# Reading a minibinder interface on a ProQ/FinO domain

An arginine on a target helix sits among tyrosine and aspartate side chains of the starting design, offering both a positive charge and a long stem to pack against. The target is a ProQ/FinO domain-containing protein from Hyphomicrobiales, and the binder is an 87-residue helical minibinder. Every structure and binding outcome here is predicted, not measured.

Target: MDKPWKISRGPIAATELDVDKANAINSMLIRPVGVLPAKPGDPVLPFAVGLFNELRPLLKPEAGVTTLRRATAAYVHCRRYYFASAQPDSMRHNIDGEPVEPLSVEDRLVAQKRFLSLKQSAKAETPEPVPAPPPVVSKNEQIRAALLRGRKSTVS

Starting design: GSDEKVEYIEKYVKYAVEESGPYGEELLSLVLEMIEAVKNGDKEEIEAIYDYIDSKNLNEKMPFYEIEDEIEKLSNEEKEELYNRLQ

Here is the predicted structure of the unmutated complex.
């Protein structure tokens, strides 16, 4: 179960849902950014580490940083974002959509697990009558401990 | 009632921590820090938490912002109760 995939499915095409989420981000920016898909079929490109801090300076004066964080989270929680991230040859991309580094094995495994969980989650995504947290896309990671290091690539 | 709101959020956080694998402990720590920062109105600490998450792409690995939205709806008494339940 916890083995990283070995066979690439190649570039992962954005769906209308992915583009809608990407457009929500771009609509708050003074210009669209190359890392986001513009239309269905465009590749879904995993974000470089710290990419949000490259988006912040582009925020329109009337847009809020909190709204941008939520829109960014919604996009990176999409099933196809995790699918692209989980590919054995996945790369992180800068704001212009250029590859800058591979995802670590750990990040690929996390994305793989999330993608698989989202495939099984159709009925769990139904919102509760009370304001519920996001469904299965809230599948999550991370505890802080004395080891705040975050993952370094530990090649084995 | 109030207990039901806090219990719901507690269960959601604990589920999220379990599902976060290696990042679950960091999620819990950030949630606890955010509860205290929001309760105290500590804007600098809130922004420091956001900067930490943004700088490491942690939003890919955890539903922190979704949890934070729920925390901010709680009264200070409810925030304190949630904190105590999560410790």
């Amino acid at each position: 179960m916890d083995k990283p995939w070995k066979i690439s499915r190649g570039p992962i095409a954005a769906t209308e849902l992915d583009v809608d989420k990407a457009n929500a981000i771009n609509s708050m920016l003074i210009r669209p950014v190359g890392v986001l898909p513009a239309k269905p079929g465009d590749p879904v490109l995993p974000f470089a580490v710290g990419l949000f801090n490259e988006l912040r300076p582009l925020l329109k004066p009337e847009a809020g940083v909190t709204t941008l964080r939520r829109a960014t989270a919604a996009y990176v929680h999409c099933r196809r974002y995790y699918f692209a991230s989980a590919q054995p040859d996945s790369m992180r991309h800068n704001i212009d959509g250029e590859p800058v580094e591979p995802l670590s094995v750990e990040d690929r495994l996390v994305a793989q697990k999330r993608f698989l969980s989202l495939k099984q989650s159709a009925k769990a995504e139904t919102p509760e009558p009370v304001p519920a947290p996001p469904p299965v896309v809230s599948k999550n990671e991370q505890i802080r401990a004395a080891l705040l290091r975050g993952r370094k690539s530990t090649v084995s | 009632g109030s207990d039901e709101k806090v219990e719901y959020i507690e269960k959601y956080v604990k589920y999220a921590v379990e599902e976060s694998g290696p990042y679950g402990e960091e999620l819990l720590s950030l949630v606890l820090e955010m509860i205290e920062a929001v309760k105290n109105g500590d804007k600098e600490e809130i922004e420091a938490i956001y900067d930490y998450i943004d700088s490491k792409n942690l939003n890919e690995k955890m539903p922190f912002y979704e949890i934070e939205d729920e925390i901010e709806k709680l009264s200070n008494e409810e925030k304190e109760e949630l904190y105590n339940r999560l410790q």

Each round mutates the parent sequence, the best design so far, which stays in place unless a replacement is announced. Mutated residues belong to the binder, and their contact partners to the target.

## The loop and its flanking helices

Round 1 makes G24P+E60A. Gly24, in helix 2, has no steady contact. The loop residue Glu60 packs against Val76 and Tyr81, hydrogen-bonds to Tyr81 and, through backbone, Tyr82, and forms a salt bridge with Arg92. Would these mutations impair recognition?

Prediction: Yes, severely, and no reliable pose emerges. Alanine lacks glutamate's reach and charge, and proline may disturb the helix; either could be responsible.

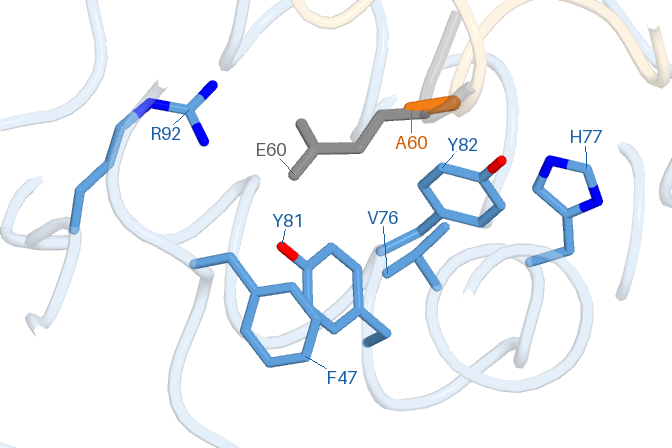
E60A overlaid on the parent pose near Val76, Tyr81 and Arg92, with the old side chain gray, the new orange and target residues blue. Each close-up shows one of several predicted models, with close polar atoms joined by dashes; the text follows the consensus of the predictions, so the two can differ.

Round 2 makes E47D+E60V, changing Glu60 and helix 3's Glu47, which pairs with Arg56. What is the effect on binding?

Prediction: Strongly negative, without a dependable pose. Aspartate shortens the reach toward Arg56, and valine cannot supply Glu60's polar side-chain bonds.

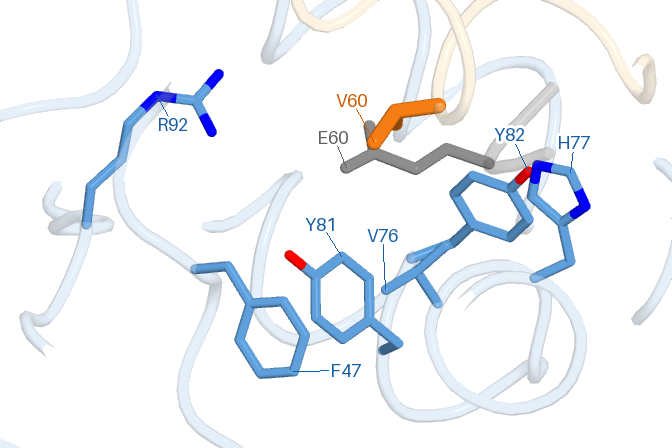
E60V beside target Val76, Tyr81 and Arg92.

Round 3 makes Y65F+E70H in helix 4. Tyr65 rests against Arg69, Arg70 and Ala73; Glu70 has no steady partner. True or false: binding strengthens.

Prediction: False; it is essentially unchanged. In a shifted pose, Phe65 keeps both arginines but loses Ala73, and His70 finds no partner. The tyrosine hydroxyl appears dispensable.

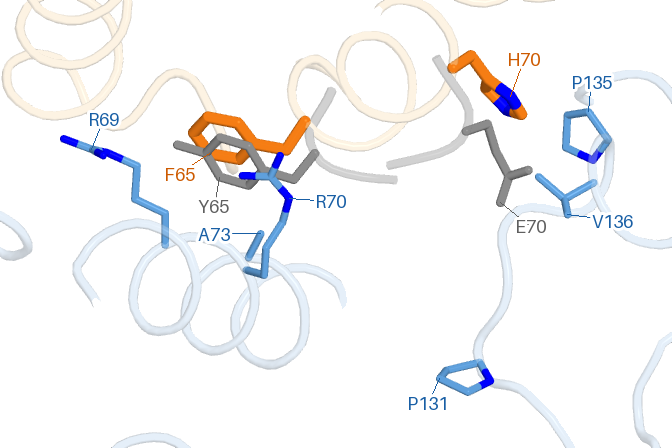
Y65F+E70H near target Arg69, Arg70 and Ala73.

Round 4 makes A16Y+Y50F. Ala16, in helix 1, has no lasting contact, while helix 3's Tyr50 packs against Arg69. How would you characterise the effect?

Prediction: Favourable, and this becomes the parent sequence. Tyr16 packs against Arg114, and Phe50 retains Arg69. As the pose shifts, binder Tyr12 meets Pro134, Pro22 meets Glu106, and Asp51 pairs with Arg69. Laying a ring against arginine plausibly helps, though neither mutation is tested alone.

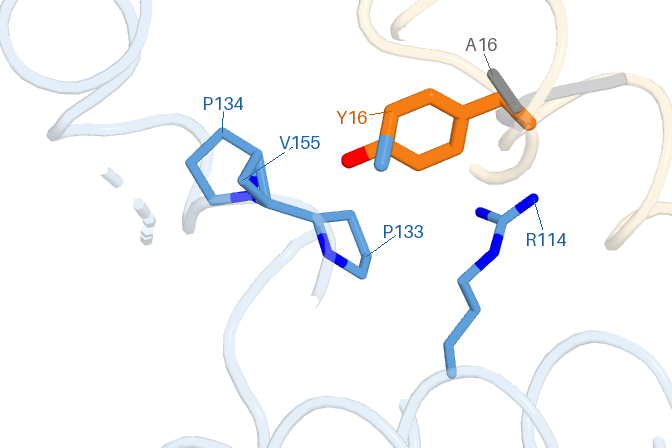
A16Y near target Arg114, Pro133 and Pro134.

Round 5 makes S2N+K56Y. Ser2, in helix 1, has no steady partner, and Lys56, in helix 3, grazes Val49. Does this compromise binding?

Prediction: Yes, greatly. The new residues contact no more than the old, but the pose moves, separating binder Tyr12 from Pro134, Glu47 from Arg56 and Lys61 from Val110. The local contacts do not explain why.

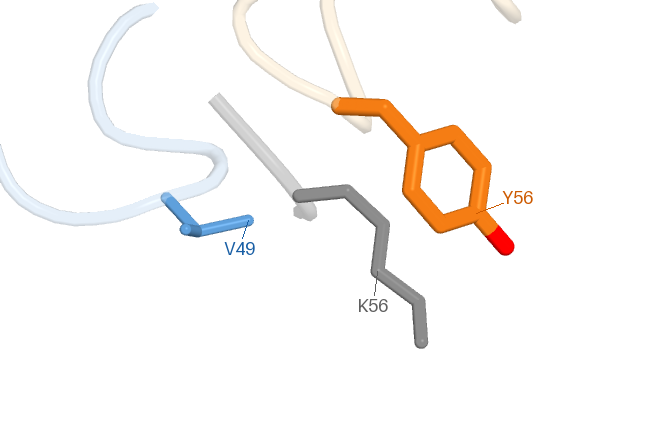
K56Y beside target Val49.

## Helix 2 and the arginine-facing helices

Round 6 makes E4L+Y23P. Glu4, in helix 1, has no steady contact. Helix 2's Tyr23 packs against Glu106 and Val110 and hydrogen-bonds to Asp107. Would recognition be impaired?

Prediction: Yes, badly. Neither new residue engages the target, and binder Pro22 loses Glu106. Removing Tyr23's ring and hydroxyl is the likelier cause.

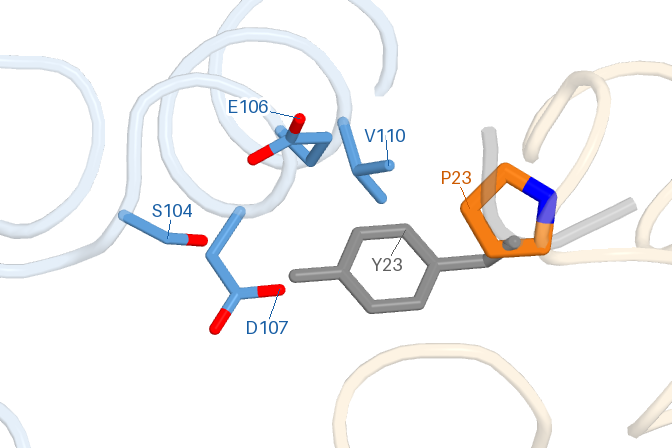
Y23P near target Glu106, Asp107 and Val110.

Round 7 makes Y23D+K73F, replacing that same tyrosine and helix 4's Lys73, which lacks a partner. What is the effect?

Prediction: Sharply negative. Neither replacement holds a contact. Aspartate probably fails to cover Val110, and its charge is ill suited to the acidic Glu106 and Asp107.

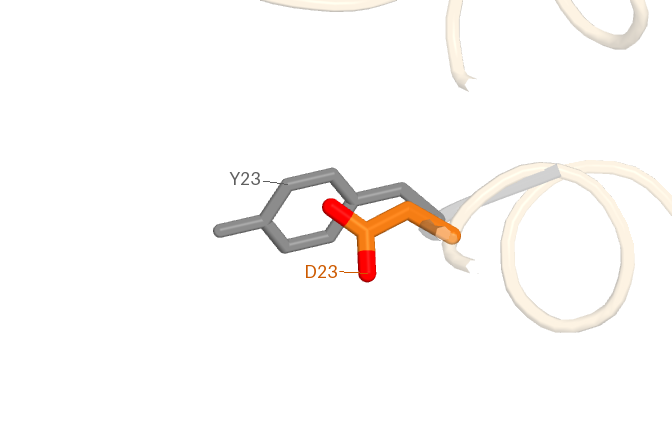
Y23D, with no target residue close enough to draw.

Round 8 makes V13I+Y65M. Val13, in helix 1, has no steady contact; Tyr65 lies against Arg69, Arg70 and Ala73. True or false: binding strengthens.

Prediction: True, and both mutations enter the parent sequence. The pose shifts, with Met65 against both arginines and Ile13 making no lasting contact. Flexible methionine may fit the arginine stems better than a ring, though isoleucine could help within the binder.

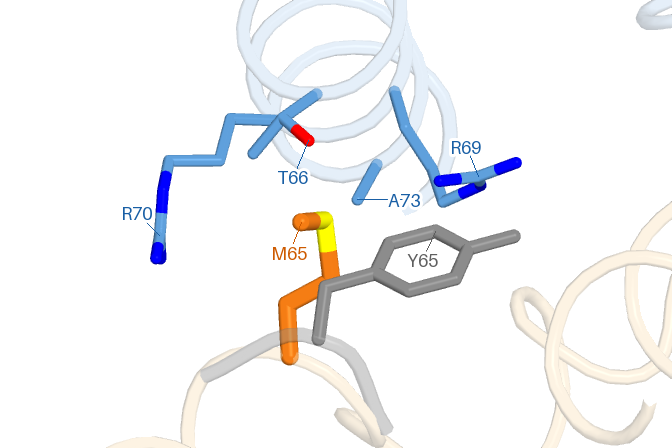
Y65M near target Arg69, Arg70 and Ala73.

Round 9 makes K14R+M65Y. Helix 1's Lys14 has no steady partner, and Met65 packs against Arg69 and Arg70. How would you characterise the effect?

Prediction: Unfavourable. Tyr65 touches the same arginines, and Arg14 finds no partner. This supports a preference for methionine, although the second mutation prevents a clean comparison.

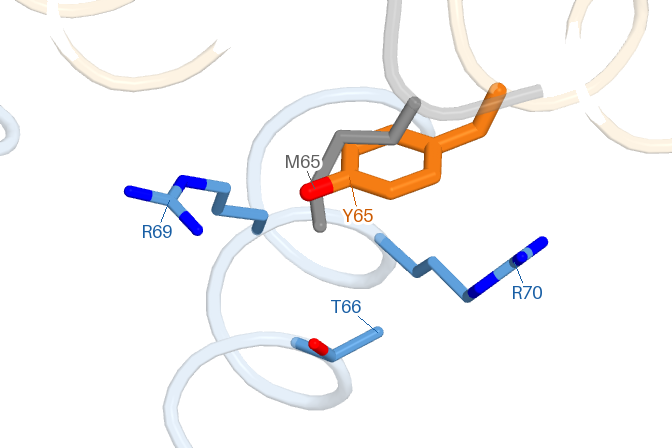
M65Y near target Thr66, Arg69 and Arg70.

Round 10 makes Y23K+E47Y. Tyr23 contacts Glu106, Asp107 and Val110, and Glu47 now bridges Arg56 and Arg69. Does this compromise binding?

Prediction: Yes, heavily. Lys23 makes only a backbone hydrogen bond with Glu106, and Tyr47 loses the salt bridges. Both losses may matter; lysine's complementary charge does not rescue the pair.

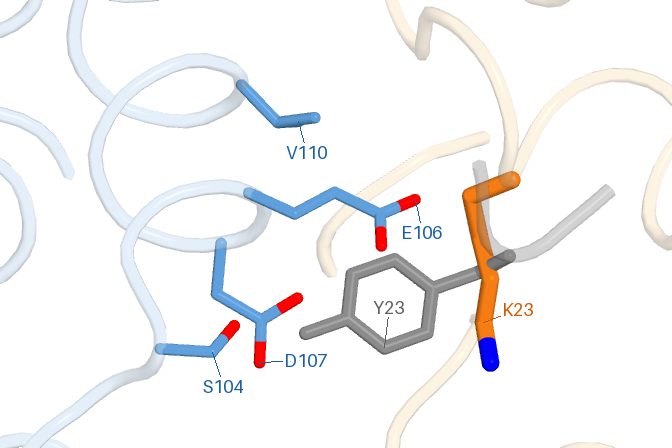
Y23K near target Glu106, Asp107 and Val110.

Round 11 makes D54N+M62P. Asp54, in helix 3, packs against Phe52 and pairs with Arg69. The loop's Met62 brushes His77 and Arg114. Would recognition be impaired?

Prediction: Yes, greatly. Asn54 keeps Phe52 but loses the salt bridge, and Pro62 only brushes Arg114. The lost charge may contribute, and proline may distort the binding loop.

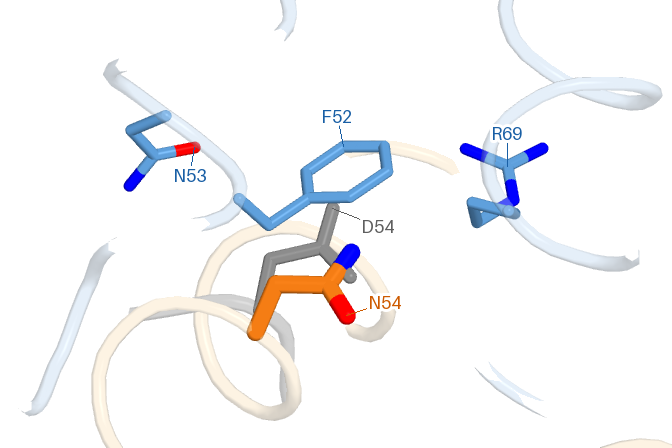
D54N near target Phe52, Asn53 and Arg69.

Round 12 makes D54A+M65F, changing Asp54, against Phe52 and Arg69, and Met65, against Arg69 and Arg70. What is the effect?

Prediction: Negative. Ala54 retains only Phe52. Phe65 adds Ala73, and binder Ser55 gains a backbone hydrogen bond with Gly50. These gains apparently cannot offset releasing Arg69 at position 54, replacing methionine, or both.

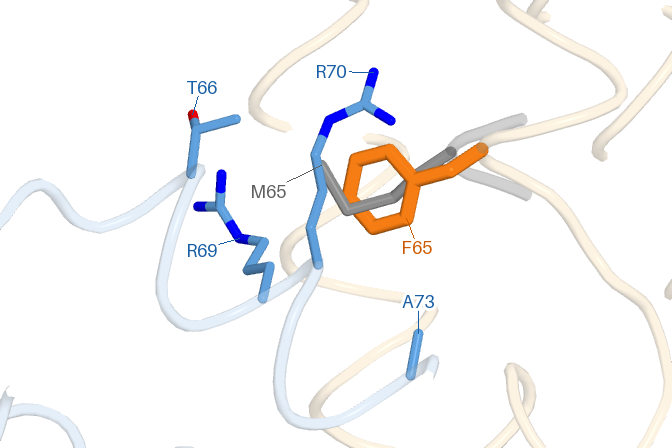
M65F near target Arg69, Arg70 and Ala73.

## Helix 1 and the acidic contacts

Round 13 makes E47A+E60F. Glu47 pairs with Arg56 and Arg69, and Glu60 engages Val76, Tyr81, Tyr82 and Arg92. True or false: binding strengthens.

Prediction: False; it weakens drastically, with no reliable pose. Both mutations remove an acid facing arginine, which probably costs more than phenylalanine's packing could repay.

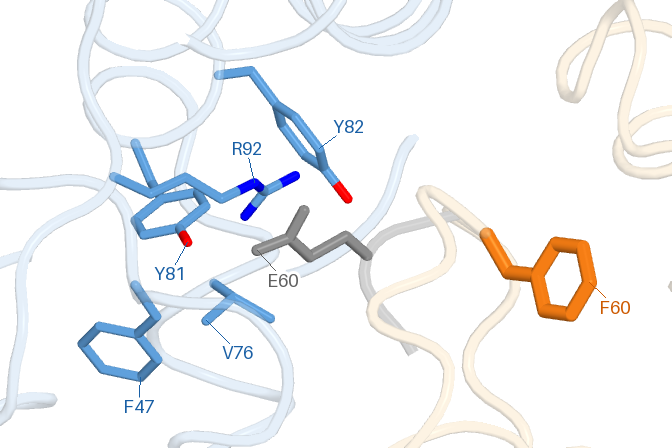
E60F overlaid on the parent pose near target Val76, Tyr81 and Arg92.

Round 14 makes Y12L+Y16A in helix 1. Tyr12 has no steady contact in this parent, and Tyr16 packs against Arg114. How would you characterise the effect?

Prediction: Unfavourable. The pose shifts: Leu12 meets Ile143 and Leu147, while Ala16 only grazes Leu147. Binder Glu47 loses Arg69, and Lys61 loses Val110. The new hydrophobic contacts seem a poor exchange for these and the ring on Arg114.

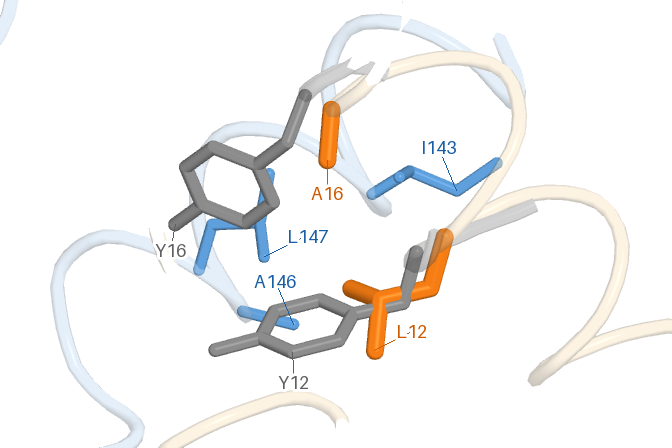
Y12L+Y16A near target Ile143, Ala146 and Leu147.

Round 15 makes Y8L+D54H. Helix 1's Tyr8 lacks a steady partner; Asp54 contacts Phe52 and Arg69. Does this compromise binding?

Prediction: No, it roughly matches the parent. His54 packs against both Phe52 and Arg69, Leu8 meets Ala146, and binder Lys11 and Tyr12 reach Ile143. Unlike asparagine or alanine, histidine stays against Arg69, so packing may replace the salt bridge, unless helix 1's gains mask a loss.

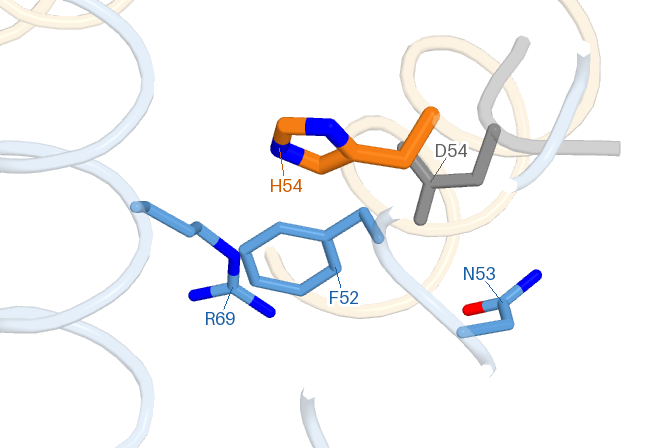
D54H near target Phe52, Asn53 and Arg69.

Round 16 makes E19K+E60D. Helix 1's Glu19 now only skims Val110 and Lys113, while Glu60 bonds with Tyr81, Tyr82 and Arg92 and packs against Val76. Would recognition be impaired?

Prediction: Yes, severely. Asp60 keeps Val76 and the backbone bond with Tyr82 but loses Tyr81 and Arg92, suggesting that length matters alongside charge. Lys19 also brings positive charge near Lys113 and Arg114.

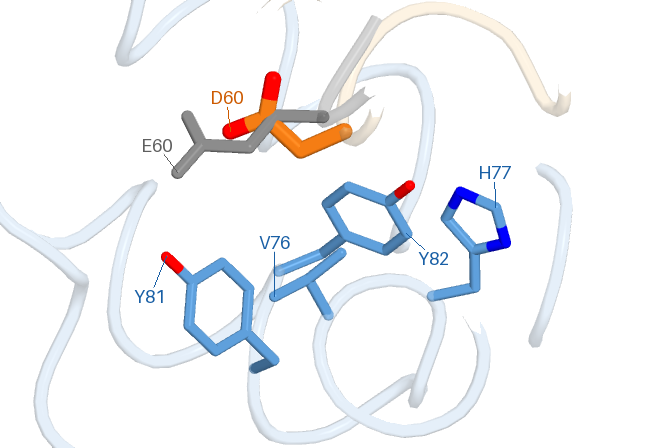
E60D near target Val76, Tyr81 and Tyr82.

Round 17 makes E60K+K61F in the loop. Glu60 has the same partners. Lys61 pairs with Asp107, packs against Val110, bonds through backbone with Arg114 and sits near the like-charged Arg92. What is the effect?

Prediction: Strongly negative. Lys60 loses Tyr81 and places positive charge beside Arg92. Phe61 keeps Val110 and Arg114 but gives up Asp107. Losing both salt bridges is the likely cause.

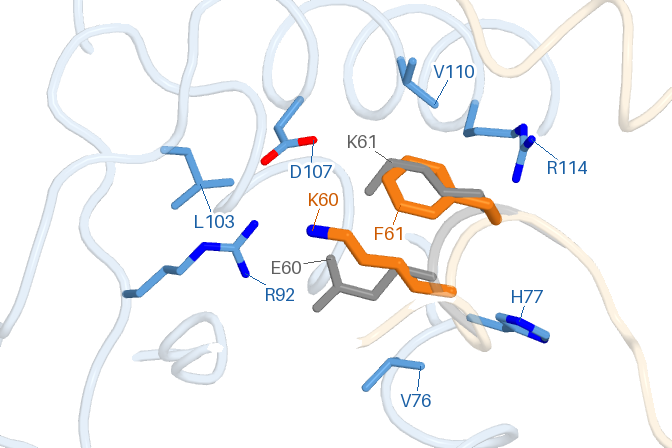
E60K+K61F near target Val76, Arg92, Asp107 and Val110.

## What the target wants

The best design comes from round 8 and carries V13I+A16Y+Y50F+Y65M. It is predicted to bind far better than the start, with a confidently modelled interface.

Final design: GSDEKVEYIEKYIKYYVEESGPYGEELLSLVLEMIEAVKNGDKEEIEAIFDYIDSKNLNEKMPFMEIEDEIEKLSNEEKEELYNRLQ

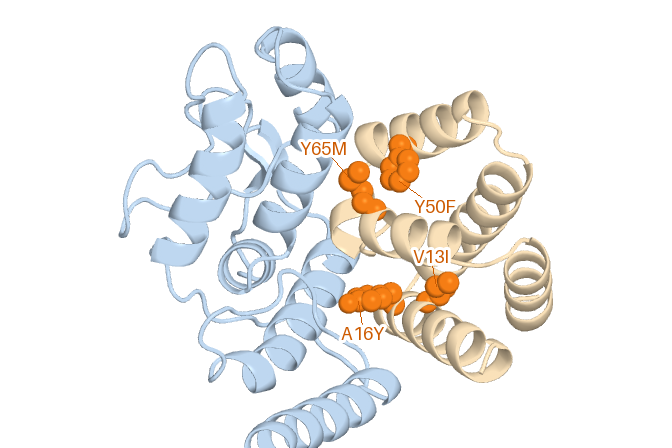
The final complex, target pale blue and binder pale orange, with changed side chains as orange spheres.

The predictions favor glutamate at binder position 60, long enough to reach Tyr81 and Arg92, and tyrosine at 23, covering Val110 while bonding with Asp107. Every variant replacing either fares far worse, though always with a second mutation present.

Around the target's Arg56, Arg69 and Arg70, they favor acids mixed with packing groups: binder Glu47, Asp51, Asp54 and Asp69, with Phe50 and the flexible Met65. Histidine may also serve at 54. Tyr16 supplies a ring against Arg114, and Lys61 a positive partner for Asp107. Binder Asn57, never varied, hydrogen-bonds to the backbone of the target loop around Phe47 to Gly50.

The models discourage shortening or reversing the acid at 60, removing the rings at 16 and 23, and leaving Arg69 without a partner at 54. Proline near the contacts is suspect, and extra contacts with the target's C-terminal stretch bring no predicted gain in the variants that make them through Leu8 or Leu12.